A loop phenylalanine, set among aliphatic and charged side chains, marks the site studied on this ATP-cone domain-containing protein from Clostridia. The binder was an antibody Fv, numbered sequentially along each chain. All structures and binding outcomes below were computed, not measured.

Target: MKVIKKDGRLQELDLEKIKISILSATNDSKELLNESDVKILVEDINSKMKEVRKNGEDTSSYEISGIVIAILKRDGFSDIIEKYVGYEKQ

Starting Fv: VH: QVQLVQSGAEVKKPGASVKVSCKASGYTLTDYLMHWVRQAPGQGLEWMGRIFPDSGRTKYAPRLQDRVTMTRDTSTSTVYMELSSLRSEDTAVYYCARTRGPLETYWGQGTTVTVSS VL: DVVMTQSPLSLPVTLGQPASISCKSSQSLRYSNYPADLNWFQQRPGQSPRRLIYWESNRDSGVPDRFSGSGSGTDFTLKISRVEAEDVGVYYCMQDYTAPYTFGQGTRLEIK

That phenylalanine, target Phe77, initially lay against heavy-chain Phe52. Each candidate was built on and compared with the incumbent, the best design so far.

## Candidate 1

Heavy-chain Ser55Asn accompanied light-chain Tyr34Leu/Pro35Trp/Trp55Lys. On the target, the serine had hydrogen-bonded to Asp37 and the proline backbone to Lys48; the tyrosine had touched Val52, Glu63 and Ile67, and the tryptophan Ser47, Lys48 and Glu51. Predicted binding was far weaker than for the starting design. No reliable pose emerged, though placing lysine beside target Lys48 may have been repulsive.

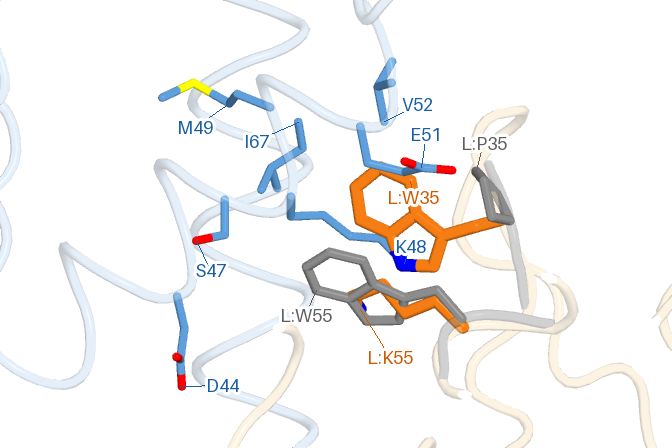
Light-chain Pro35Trp/Trp55Lys overlaid on the starting pose near target Lys48 and Glu51, with old side chains gray, new ones orange and target residues blue. Dashes in these pictures mark polar contacts in a single prediction; the text goes by what most predictions agree on, which may be fewer bonds.

## Candidate 2

Light-chain Tyr34Leu/Thr98Gln/Tyr101Trp replaced that same tyrosine, a threonine grazing target Lys73 and Arg74, and a tyrosine hydrogen-bonded to target Arg74 and Asp75. The modelled grip tightened, and this became the incumbent. Leucine retained target Val52, glutamine lay against Lys73, and tryptophan kept the Arg74 contacts but not the Asp75 bond. Better packing along these basic side chains may have helped, although no swap was isolated.

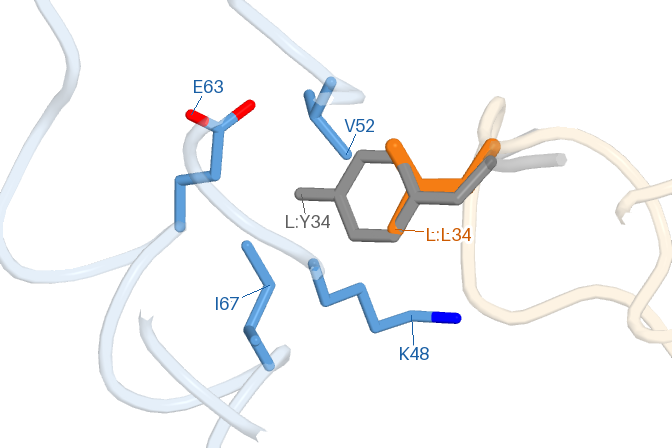
Light-chain Tyr34Leu beside target Lys48, Val52, Glu63 and Ile67.

## Candidate 3

Before heavy-chain Asp54Gly/Arg100Leu/Pro102Ala/Thr105Val, the aspartate had touched target Ser36, while the arginine met target Glu43 and salt-bridged Asp44. The proline had skimmed target Ser47, and the threonine lacked lasting contacts. The variant was kept as a better predicted binder. Leucine rested on target Ile40 and Glu43, the alanine backbone hydrogen-bonded to Ser47, and glycine and valine made little or no contact. Nonpolar packing possibly outweighed the lost salt bridge.

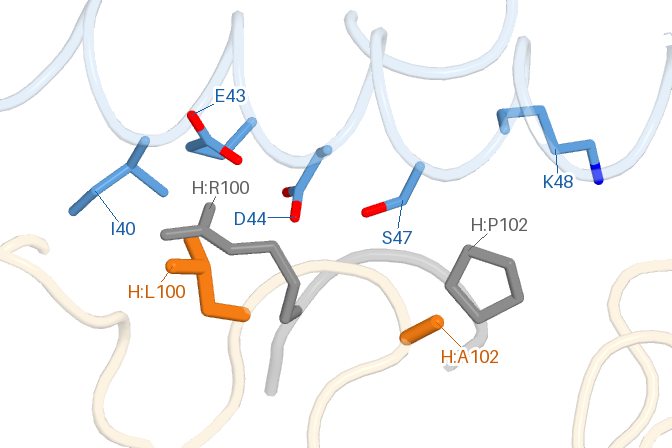
Heavy-chain Arg100Leu/Pro102Ala near target Ile40, Glu43, Asp44 and Ser47.

## Candidate 4

Heavy-chain Gly54Asn joined light-chain Asn58Leu/Tyr97Asp. The glycine had grazed target Asn34 and Ser36; the asparagine and tyrosine had hydrogen-bonded to target Glu51 and Lys73, respectively. Computed binding strength fell far below the incumbent's. The new asparagine bonded to target Ser36 and aspartate salt-bridged Lys73, but leucine could only pack against Glu51. That missing hydrogen bond and the disengagement of heavy-chain Leu100 may have outweighed the gains.

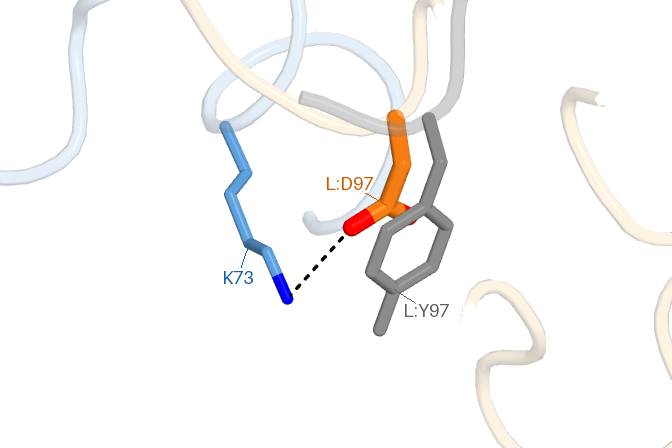
Light-chain Tyr97Asp beside target Lys73.

## Candidate 5

Heavy-chain Arg50Ser/Arg57Pro removed two arginines. The first had hydrogen-bonded to the target's Asp75 backbone; the second had salt-bridged target Glu31 and Asp37 and contacted Leu32 and Phe77. The predicted grip loosened sharply. Serine made no stable contact, proline touched target Leu33, and the Fv shifted, losing contacts at target Ile40, Glu43 and Asp44. A lost anchor or a proline-constrained loop could have been responsible.

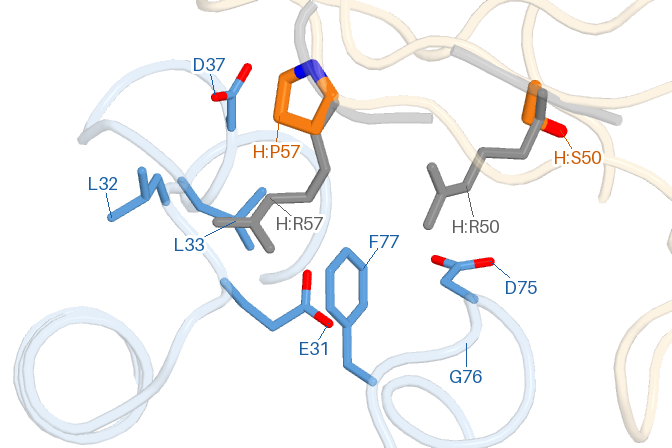
Heavy-chain Arg50Ser/Arg57Pro near target Glu31, Leu33, Asp75 and Phe77.

## Candidate 6

Heavy-chain Phe52Trp was paired with light-chain Asn58Leu. The phenylalanine had nestled against target Asp37, Ile40 and Phe77, and the asparagine had bonded to Glu51. The variant was dropped, with much worse predicted binding. It could not be placed reliably, leaving both added bulk and the lost polar group as possible causes.

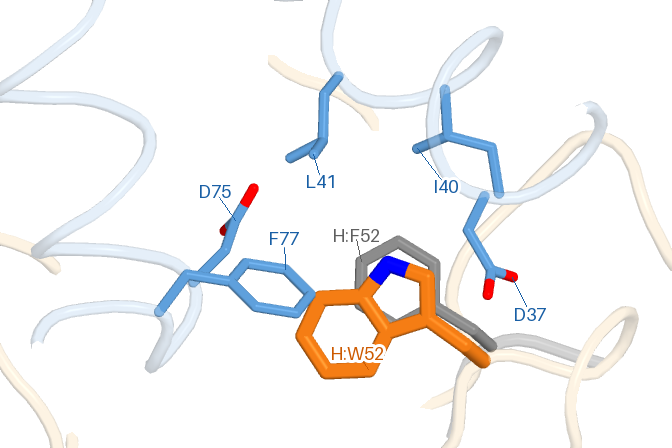
Heavy-chain Phe52Trp among target Asp37, Ile40, Leu41 and Phe77.

## Candidate 7

Heavy-chain Gly54Asp/Arg57Phe and light-chain Leu34Phe replaced the glycine near target Ser36, the arginine bridging Glu31 and Asp37, and a leucine touching Lys48 and Ile67. Predicted affinity was about level with the incumbent, which stayed. Aspartate hydrogen-bonded to target Asn34, the heavy-chain phenylalanine covered Glu31, Leu33 and Phe77, and the light-chain phenylalanine additionally reached Val52, Glu63 and Gly66. Broader packing perhaps offset the lost salt bridges.

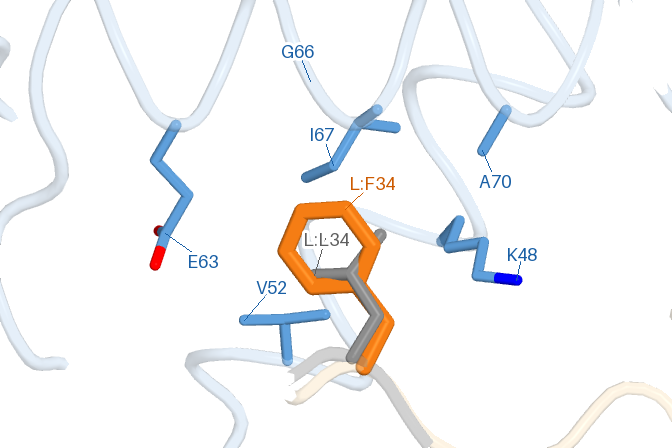
Light-chain Leu34Phe near target Lys48, Val52, Glu63 and Ile67.

## Candidate 8

Heavy-chain Leu33Arg/Phe52Glu/Gly54Thr came with light-chain Asn58Arg. On the target, the leucine and phenylalanine had shared Ile40, the glycine had skimmed Ser36, and the asparagine had bonded to Glu51. The computed grip slackened greatly, and the pose was uncertain. Charges probably suited the hydrophobic surface around target Ile40 poorly, particularly a glutamate so near Asp37.

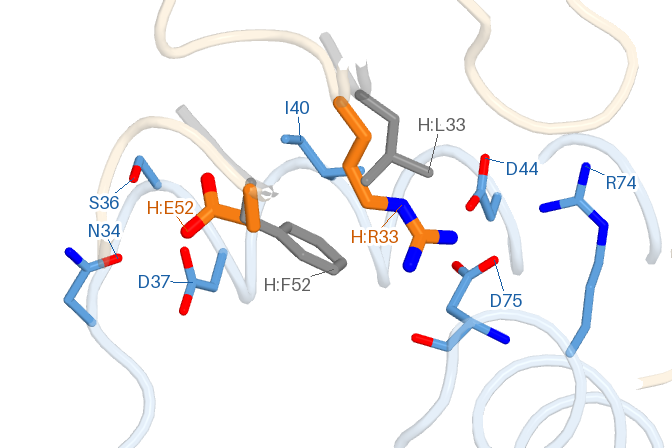
Heavy-chain Leu33Arg/Phe52Glu overlaid on the incumbent's pose near target Asp37, Ile40 and Asp75.

## Candidate 9

Heavy-chain Arg57Val/Leu103Asp exchanged the arginine paired with target Glu31 and Asp37, and a leucine without persistent contacts. Predicted to bind better, the variant became the incumbent. Valine settled against target Leu33 and Phe77, the heavy-chain Ser55 backbone gained a hydrogen bond to target Asp37, and the new aspartate found no steady partner. A compact nonpolar residue plausibly suited this patch, but either swap could have contributed.

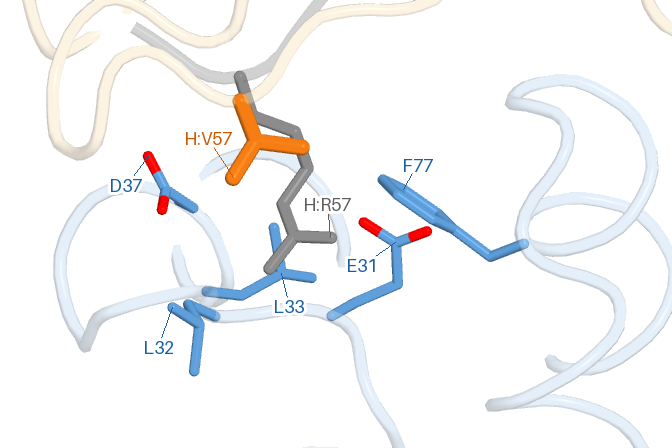
Heavy-chain Arg57Val near target Glu31, Leu33, Asp37 and Phe77.

## Candidate 10

Heavy-chain Lys59Thr accompanied light-chain Tyr31Leu/Ala99Asp. The tyrosine had covered target Gly66, Ile69 and Ala70, whereas the lysine and alanine only brushed the region around Gly76. Expected binding strength was far lower than the incumbent's. Without a dependable pose, contacts could not explain the loss.

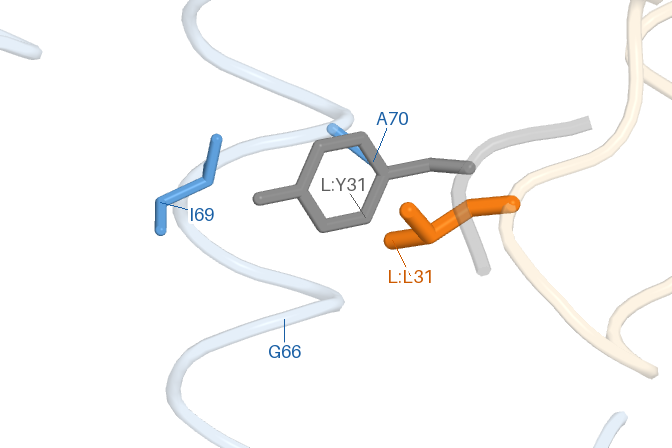
Light-chain Tyr31Leu overlaid on the incumbent's pose beside target Gly66, Ile69 and Ala70.

## Candidate 11

Heavy-chain Phe52Val/Gly101Arg was combined with light-chain Tyr97Lys. On the target, the phenylalanine had contacted Asp37, Ile40, Leu41, Asp75 and Phe77, the glycine backbone had bonded to Asp44, and the tyrosine had lain along Lys73. The modelled grip weakened markedly. Arginine salt-bridged target Asp44, but the pose moved, valine retained only Asp37 and Phe77, and lysine scarcely reached Lys73. An underfilled hydrophobic patch and like-charge repulsion were plausible causes.

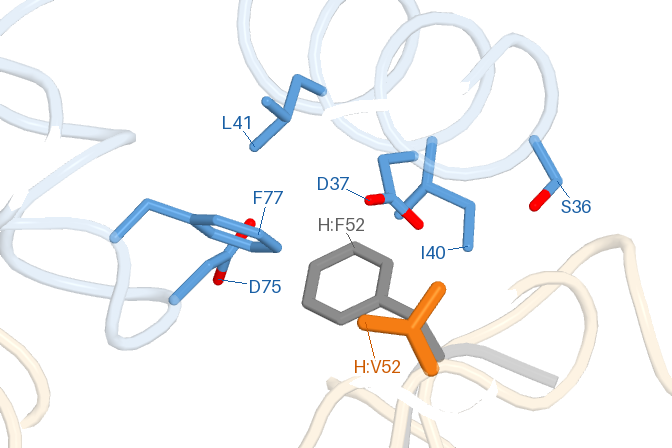
Heavy-chain Phe52Val among target Asp37, Ile40, Leu41 and Phe77.

## Candidate 12

Light-chain Tyr97His/Ala99Ser altered the tyrosine on target Lys73 and an alanine grazing Lys73, Arg74 and Gly76. Neither gain nor loss was predicted, so the incumbent remained. Histidine hydrogen-bonded to target Lys73 while serine stayed peripheral, suggesting that a polar contact could substitute for packing here.

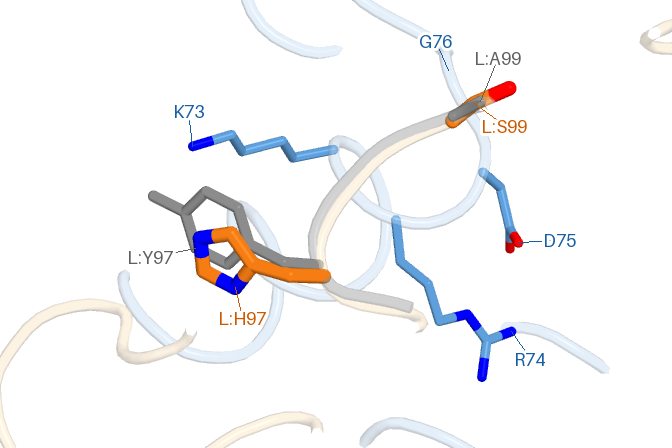
Light-chain Tyr97His/Ala99Ser beside target Lys73 through Gly76.

## Candidate 13

Heavy-chain Arg50Tyr joined light-chain Tyr31Met/Trp101Glu. The arginine and tryptophan had bonded to the target backbone at Asp75 and Arg74, respectively, and the tyrosine had covered Gly66, Ile69 and Ala70. Computed affinity was far below the incumbent's. No trustworthy pose resulted; disrupting those backbone bonds and bringing an acid near target Asp75 may both have hurt.

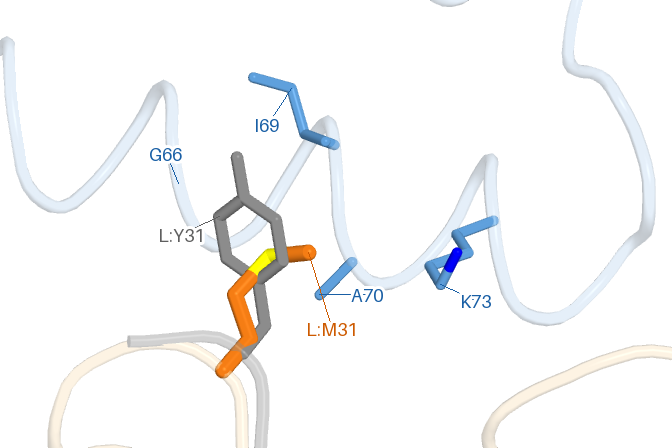
Light-chain Tyr31Met overlaid on the incumbent's pose near target Gly66, Ile69 and Ala70.

## Candidate 14

Heavy-chain Phe52Trp/Leu100Phe enlarged the ring between target Ile40 and Phe77, and the leucine on Ile40 and Glu43. The predicted grip became much looser. Tryptophan kept the old contacts and added target Leu33, but the new phenylalanine merely grazed Asp44, and heavy-chain Val57 lost target Phe77. Crowding from either swap seemed likely.

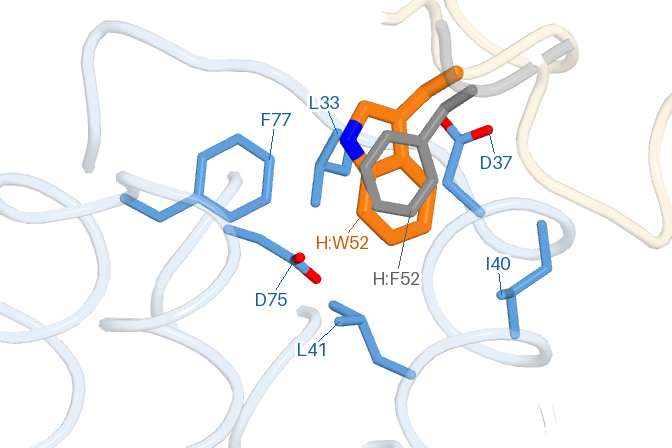
Heavy-chain Phe52Trp among target Leu33, Ile40, Leu41 and Phe77.

## Candidate 15

Heavy-chain Tyr32Phe and light-chain Tyr31Met changed a tyrosine skimming target Ile40 and the one covering Gly66, Ile69 and Ala70. The variant was predicted to bind about equally well and was not adopted. Phenylalanine remained marginal, while methionine held target Ile69 and Ala70. This tolerance suggested that candidate 13 had suffered mainly from its other swaps.

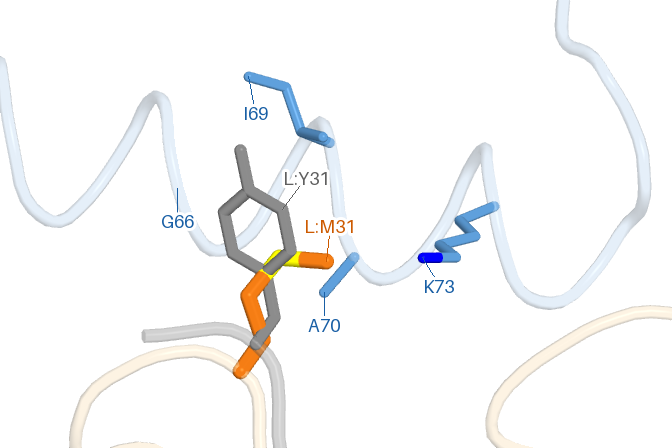
Light-chain Tyr31Met beside target Gly66, Ile69, Ala70 and Lys73.

## Final design and target preferences

Candidate 9 was best overall, with far stronger predicted binding than the start. It carried heavy-chain Asp54Gly/Arg57Val/Arg100Leu/Pro102Ala/Leu103Asp/Thr105Val and light-chain Tyr34Leu/Thr98Gln/Tyr101Trp.

Final Fv: VH: QVQLVQSGAEVKKPGASVKVSCKASGYTLTDYLMHWVRQAPGQGLEWMGRIFPGSGVTKYAPRLQDRVTMTRDTSTSTVYMELSSLRSEDTAVYYCARTLGADEVYWGQGTTVTVSS VL: DVVMTQSPLSLPVTLGQPASISCKSSQSLRYSNLPADLNWFQQRPGQSPRRLIYWESNRDSGVPDRFSGSGSGTDFTLKISRVEAEDVGVYYCMQDYQAPWTFGQGTRLEIK

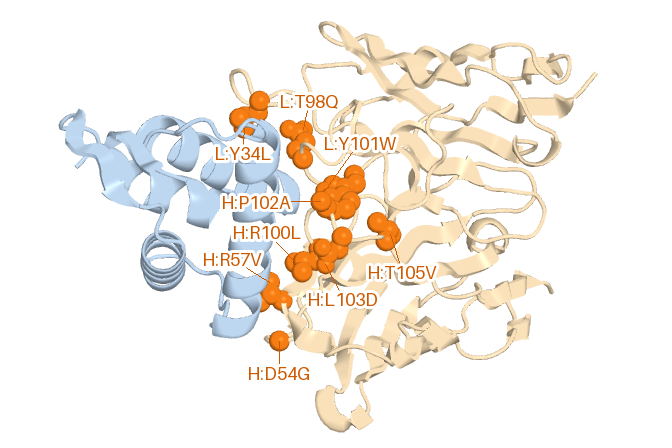
The final complex, with the target pale blue, the binder pale orange and side chains differing from the start as orange spheres.

The predictions favored closely fitted nonpolar side chains over target Leu33, Ile40, Leu41 and Phe77: heavy-chain Phe52, flanked by Val57 and Leu100. Around these, they favored hydrogen bonds from heavy-chain Arg50 and light-chain Trp101 to the target backbone at Asp75 and Arg74, and from heavy-chain Ser55 and Gly101 to target Asp37 and Asp44. Light-chain Asp37, Trp55 and Asn58 supplied an acid, an aromatic face and an amide around target Lys48 and Glu51.

The models allowed more latitude elsewhere in the light chain: tyrosine or methionine at 31, leucine or phenylalanine at 34, and tyrosine or histidine at 97. They disfavored candidates that resized or charged heavy-chain position 52, or replaced heavy-chain Arg50 or light-chain Asn58, and new salt bridges did not rescue those that lost the packing on target Ile40. Because swaps always came in groups, these preferences remained inferences.